The target was PRTRC system protein C from Chloroflexota, possibly a single domain of it: MTTQEARYTRRVFKYGDKTFPDPGAEYTAEQVLQHLRQFLPELGHAKTEEKTLDDGTLEITFSKQVTRKGSL

The starting binder was a 125-residue nanobody, numbered sequentially along its chain: QVQLQESGGGLVQAGGSLRLSCAASGRTSSIYLMGWFRKAPGKEREFVAAIDWRGGDTYYADSVKGRFAFSRDNAKNTVYLQMNSLKPEDTAVYYCVAFAFIRSSSGPPKAILYWGQGTQVTVSS

Modelled complex:
């Protein structure tokens, strides 16, 4: 593949100090967020950020987006 | 499949308390989150609370935070919503919901919400 996707042994999903299990490799991080929004409305316009940890785990963090630029 | 049975609703005076129960049966190992939603007349369905099925971490709507406590009985596949300091605005049908990711032998996993039938909570002034 010319565009290399992250290689990982597993995914974990985080929001704040909470961790959610991986629902399956067929779901992109954005799709997981979309489904979680139905259940946890505070995830409204949350963003996804990805980081590969040293052990090969793909850590996907949902962060609540600040609604104003420079709002601190 | 997951089946959900709510109980514990009823009529209570403002300032009072109720405890709702939701018993899950069937393929409960597929459950990702359990939660409560409520529907009041003339309003859209509103998220109330959620609990991580295995870990017990809880999430609350701002309108109920500090008054409601969500918990799980590890031995019974049952979750509870303790509702304290009830207000007339809490009047609604409360629905237990299970959010599951179901892996099928013949297709991709699916995100599925299972809903209970609802239990009426009425808070009188």

The site on the target took in strand residues Y15, K18, T19 and F20, a loop carrying P21, D22, P23, G24, E26 and Y27, and a largely helical stretch with H35, L36, Q38, F39, L40, P41 and E42. All structures and binding outcomes here were computed, and none came from an assay. Each mutant was built on the current lead, the best design so far, and compared with it. The first lead was the starting nanobody, which could not be placed reliably on the target, so its residues had no known contacts.

The first mutant changed Y to L at position 32 and L to D at 33 in CDR1, with F to Y at 101 and L to W at 113 in CDR3. Together these were predicted to destabilize the complex. The binding mode stayed uncertain, leaving no contacts to explain why.

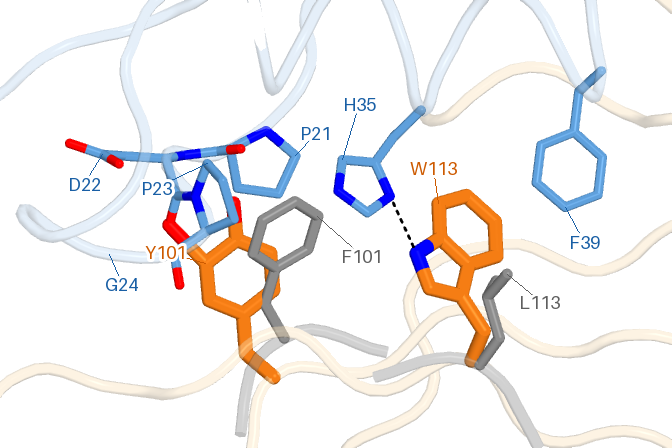
F to Y at 101 and L to W at 113 near target P21 to G24, H35 and F39, with the old binder overlaid on the new pose, old side chains gray, new ones orange and target residues blue. Each close-up shows one of several predicted models, with close polar atoms joined by dashes; the description keeps to bonds found in a majority of the models.

Next came Y to N at position 32, M to V at 34, D to N at 57 and F to I at 101, spanning all three CDRs. The prediction was a less stable complex, again without a dependable pose.

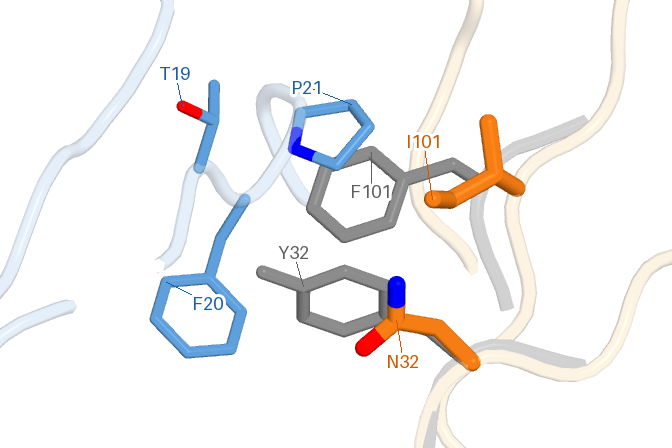
Y to N at 32 and F to I at 101 near target T19, F20 and P21, with the old binder superimposed on the new pose.

L to R at position 33 was tried alone and was predicted to destabilize the complex. A charge may be unwelcome in place of this hydrophobic side chain, though the model was too uncertain to show it.

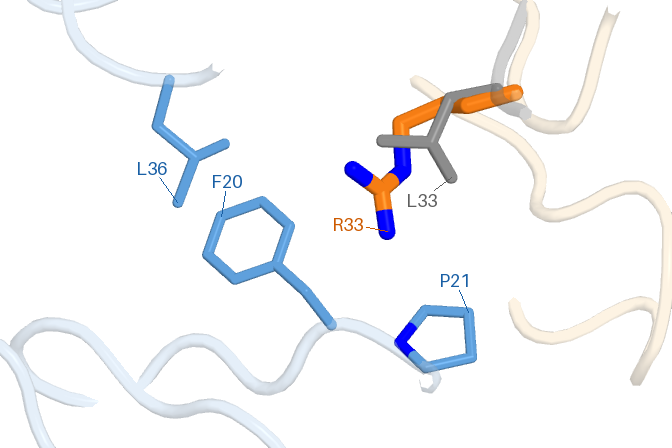
L to R at 33 near target F20, P21 and L36, with the old binder overlaid on the new pose.

Y to F at position 32 removed just a hydroxyl. Predicted stability fell. The hydroxyl may therefore be useful, but no partner for it could be identified at this stage.

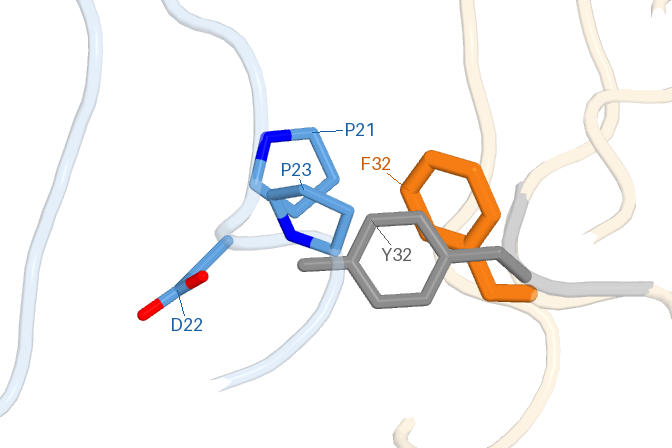
Y to F at 32 near target P21, D22 and P23, with the old binder superimposed on the new pose.

The fifth mutant combined L to Y at position 33, F to L at 101, P to V at 109 and K to F at 110. It was predicted to destabilize the complex, and the added hydrophobic surface brought no defined interface.

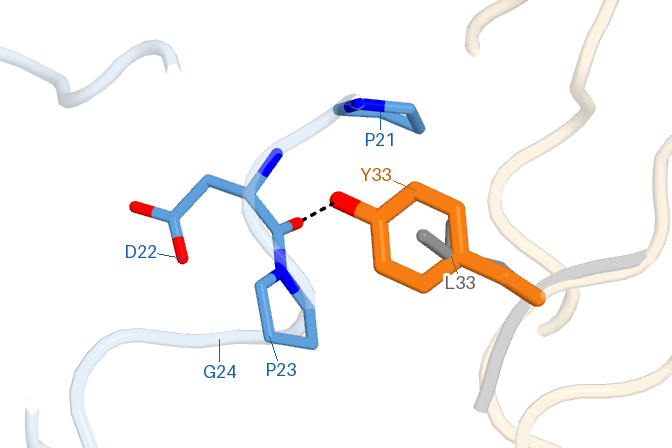
L to Y at 33 near target P21 to G24, with the old binder overlaid on the new pose.

T to E at position 58 put a negative charge in CDR2. Predicted stability was about the same, the pose remained unresolved, and the mutation was not kept.

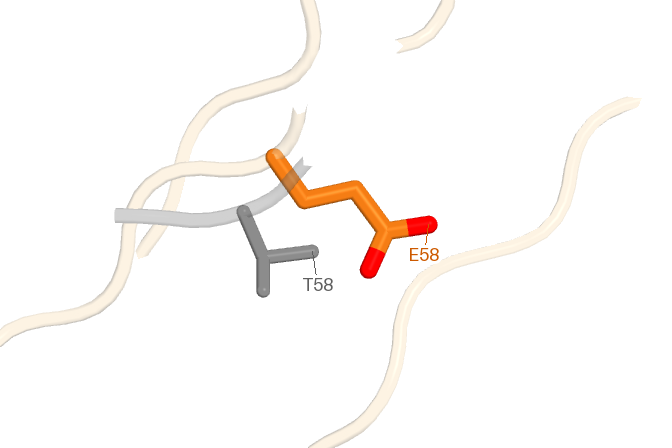
T to E at 58, with no target residue near enough to draw.

Y to F at position 32 returned, joined by D to E at 57 and L to F at 113. Though each was conservative, the set was predicted to destabilize the complex. This agreed with the single mutation at 32, but no reliable contacts emerged.

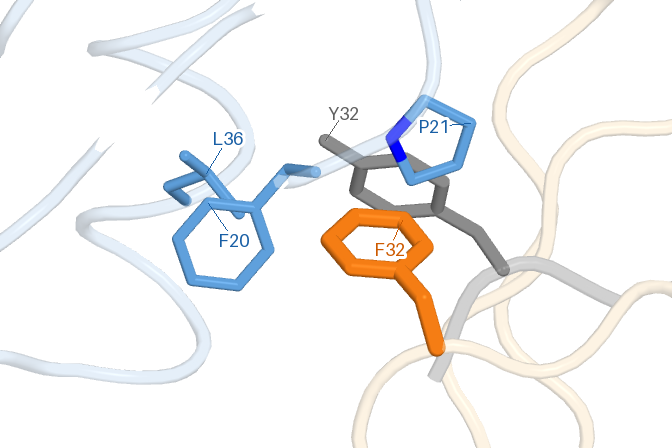
Y to F at 32 near target F20, P21 and L36.

The eighth mutant carried L to I at position 33, M to V at 34, F to Y at 101 and P to G at 109. These left predicted stability essentially unchanged and the placement still doubtful, so the lead stood.

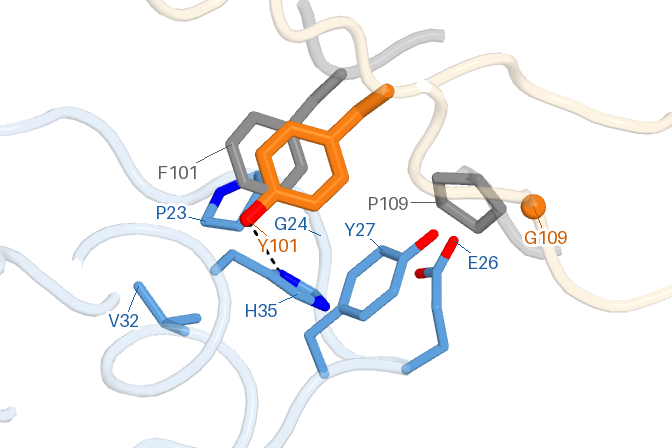
F to Y at 101 and P to G at 109 near target P23, G24, E26, Y27 and H35.

F to Y at position 101 and P to G at 109 were then paired with Y to D at 32 and A to E at 111. A destabilized complex was predicted. The added acids might have been responsible, but there was no trustworthy pose to check.

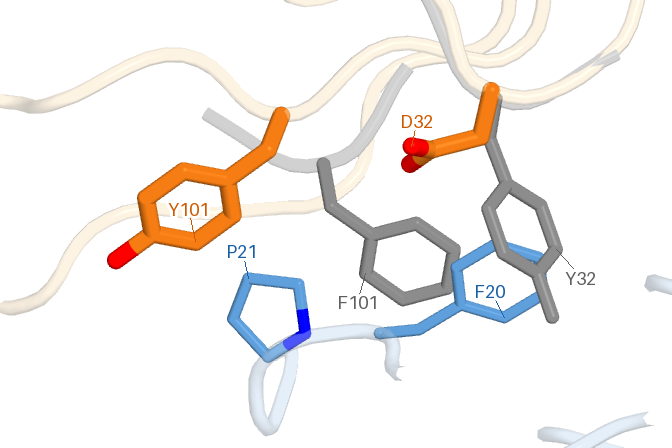
Y to D at 32 and F to Y at 101 near target F20 and P21, with the old binder superimposed on the new pose.

The tenth mutant brought in aliphatic side chains: L to I at position 33, F to I at 99, P to L at 109 and K to V at 110. It was predicted to destabilize the complex, with no clear binding mode to suggest a cause.

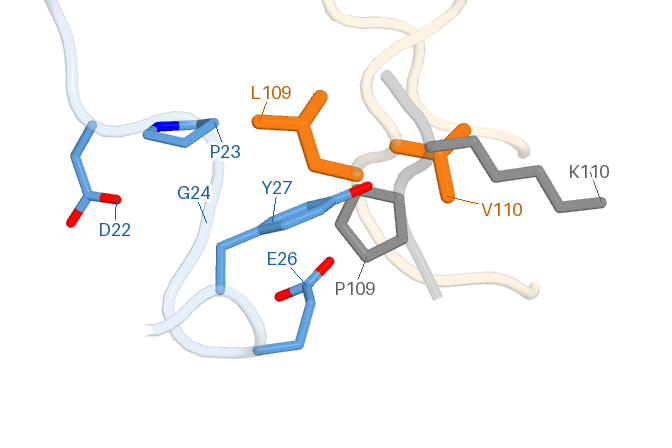
P to L at 109 and K to V at 110 near target D22, P23, G24, E26 and Y27.

F to L at position 99, in CDR3, was made on its own. It was predicted to stabilize the complex and became the current lead. The nanobody now took up a defined pose, with its L99 against target H35 and F39. A smaller, more flexible hydrophobe probably fitted this helix face better than a ring. Isoleucine had been tried here only alongside other mutations, so its own effect was unknown.

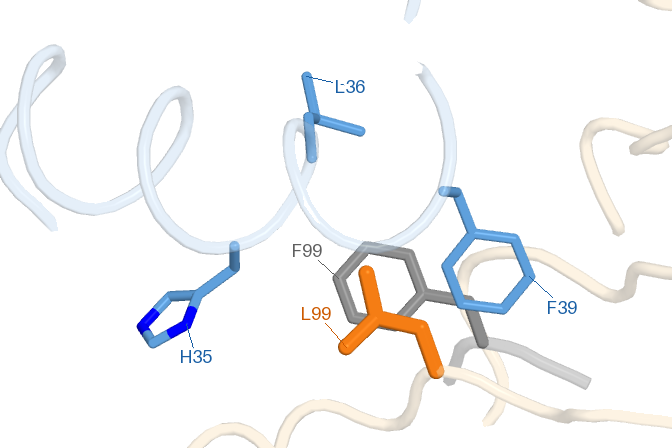
F to L at 99 near target H35, L36 and F39.

The next mutant changed D to T at position 52, G to N at 55, T to L at 58 and A to R at 111. In the lead, D52 grazed target T19 and P21, G55 had no consistent partner, T58 hydrogen-bonded through its backbone to target K18, and A111 lay against target H35. The combination was predicted to stabilize the complex and was carried forward.

The new T52 rested on target F20, N55 hydrogen-bonded to the side chain and backbone of target T19, and L58 kept the backbone bond. R111 lay along target H35 and Q38, hydrogen-bonding to the latter. Elsewhere, binder D57 gained a bond to the T19 backbone, binder P108 met target E26, and binder L33 moved from target L36 to L40. Binder F47 lost target F39, and binder L99 lost target H35. The new hydrogen bonds and the removal of an acid near a hydrophobic patch plausibly helped, though no single mutation could be credited.

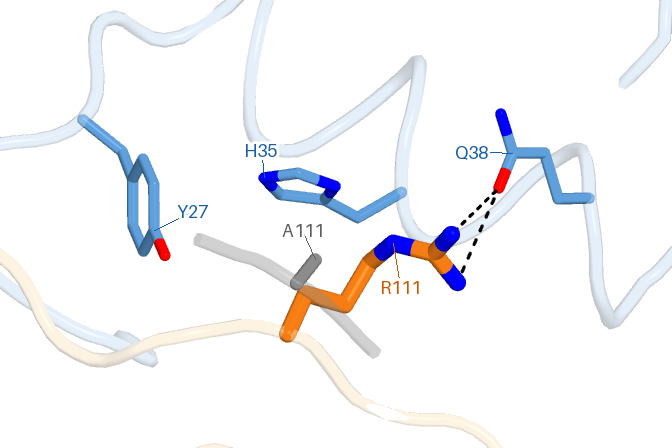
A to R at 111 near target Y27, H35 and Q38.

N to E at position 55, L to F at 58 and L to Y at 113 followed. N55 had been bonded to target T19, L58 to target K18 by its backbone, and L113 had touched target F39. This mutant was predicted to destabilize the complex. F58 kept the backbone bond, and Y113 retained F39 while adding a hydrogen bond to target Q38. However, E55 merely leaned on target P21, and neither it nor binder D57 bonded to T19. Glutamate lacks asparagine's donor group, and losing that network probably outweighed the gain.

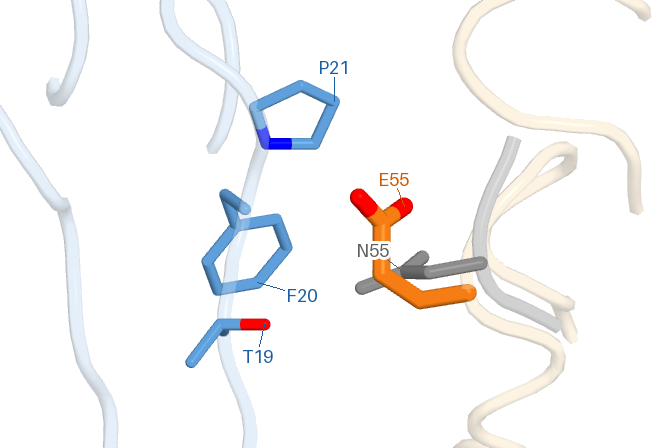
N to E at 55 near target T19, F20 and P21.

Another mutant made R to S at position 54, F to L at 101 and G to D at 107. R54 had lain against target P21, F101 had nestled among target P23, Y27 and H35, and G107 had brushed target E26. The predicted destabilization was large, and the defined pose disappeared. Lost packing from the smaller side chains, or repulsion between the new acid and E26, could each have contributed.

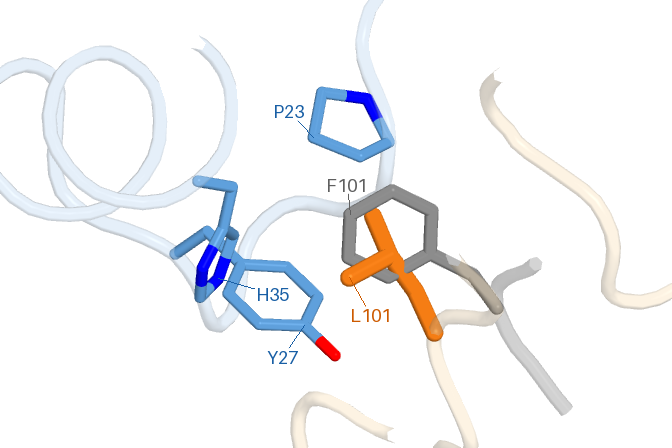
F to L at 101 near target P23, Y27 and H35.

The fifteenth mutant changed T to S at position 52, R to V at 54, Y to L at 59 and F to M at 101. T52 had touched target F20, R54 target P21, and F101 target P23, Y27 and H35, while Y59 spanned target Y15, K18, F20 and L40. These mutations were predicted to destabilize the complex severely, and no reliable placement remained. Giving up both aromatic rings was a likely cause, although position 54 had also changed in both this mutant and the last.

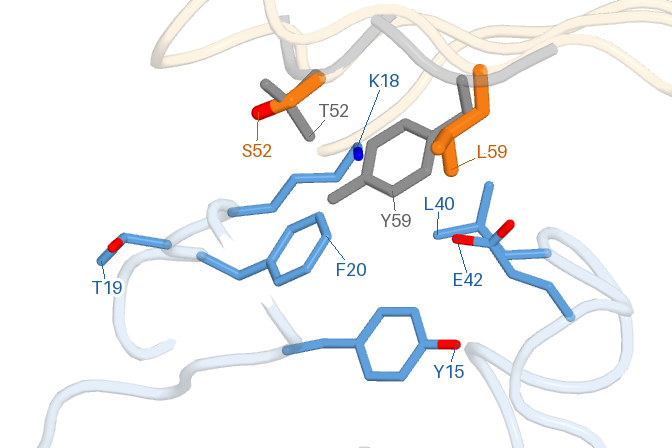
Y to L at 59 and T to S at 52 near target Y15, K18, T19, F20 and L40.

L to Y at position 58, Y to F at 59 and L to E at 113 came next. L58 had supplied the backbone bond to target K18, Y59 had covered target Y15, K18, F20 and L40, and L113 had rested on target F39. The complex was predicted to be stabilized, making this the current lead. Y58 and F59 preserved their predecessors' contacts, suggesting that the ring at 59 mattered more than its hydroxyl. E113 only skimmed target F39, and binder A50 lost touch with it, so the contacts did not explain the gain.

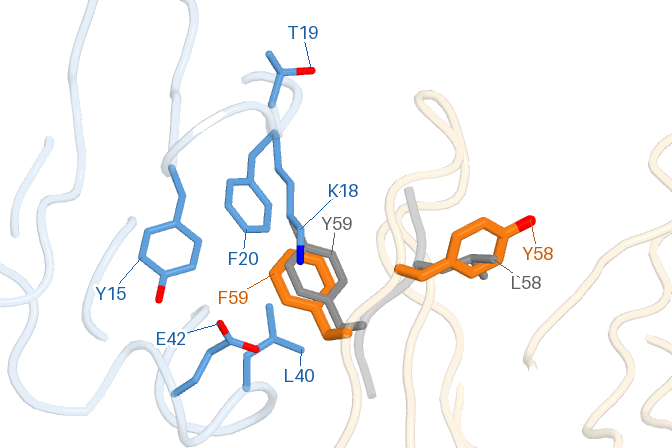
Y to F at 59 and L to Y at 58 near target Y15, K18, T19, F20 and L40.

Then came M to F at position 34, T to L at 52 and R to K at 103. M34 had made slight contact with target F39, T52 had sat on target F20, and R103 had formed a salt bridge with target E26. The mutations were predicted to destabilize the complex. L52 still met F20 and binder E113 settled against F39, but F34 and K103 had no lasting partners. Binder Y32 lost target F20, binder N55 its bond to the target T19 side chain, and binder R111 its packing on target Q38. Lysine may have been too short to bridge to E26, and the bulkier residues may have displaced their neighbours.

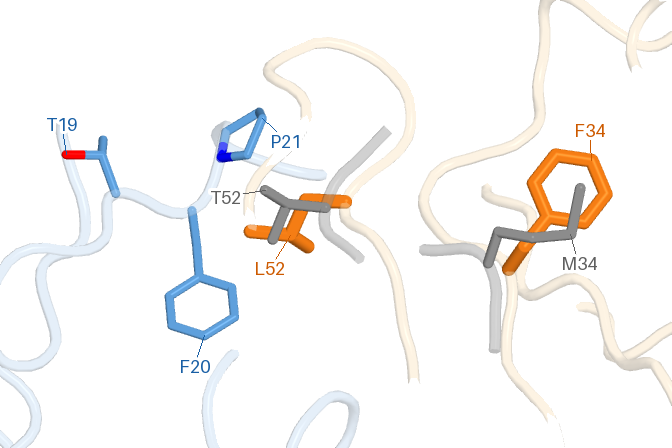
T to L at 52 and M to F at 34 near target T19, F20 and P21.

The best design overall was the sixteenth mutant: QVQLQESGGGLVQAGGSLRLSCAASGRTSSIYLMGWFRKAPGKEREFVAAITWRNGDYFYADSVKGRFAFSRDNAKNTVYLQMNSLKPEDTAVYYCVALAFIRSSSGPPKRIEYWGQGTQVTVSS

It differed from the start by T52, N55, Y58, F59, L99, R111 and E113. Its complex was predicted to be far more stable, with moderate confidence in the modelled interface.

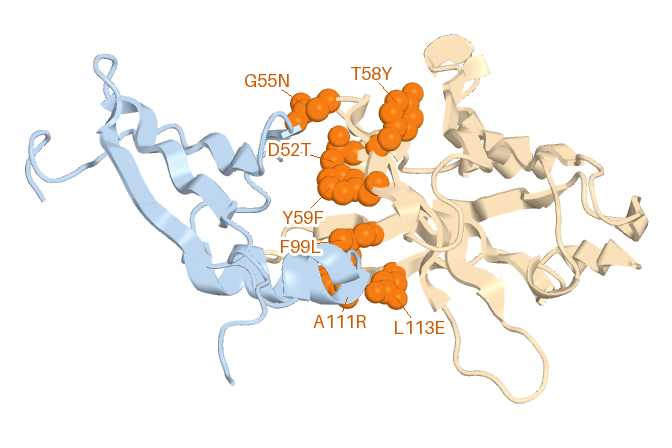
The whole final complex, with the target pale blue, the binder pale orange and side chains that differ from the start as orange spheres.

The predictions favor a binder that covers this target's hydrophobic surface and hydrogen-bonds along its edges. Around target F39, L40 and P41, they favor nonpolar side chains, supplied by binder L33, F37, F47, V97 and L99. Leucine over phenylalanine at 99 was the only gain traced to one mutation. Aromatic rings appear to suit binder position 59, against target Y15, K18, F20 and L40, and position 101, against target P23, Y27 and H35. Binder Y32 covered target F20, P21, P23 and L36 and bonded to the P21 backbone, which may explain the preference for tyrosine there.

Along the target strand, the models favor a compact threonine at binder position 52 beside F20, with binder N55 and D57 bonding to T19. Position 58 bonded to target K18 through its backbone and kept that bond with varied side chains. Binder R54 against target P21, prolines 108 and 109 against target Y27, R103 paired with target E26, and R111 at target H35 and Q38 completed the interface.

The predictions argue most directly against arginine at binder position 33 and phenylalanine at 32 or 99. On weaker evidence from combined mutations, they also disfavor losing the ring at 59 or 101, shortening the arginine at 54 or 103, and placing an acid at 55 or 107.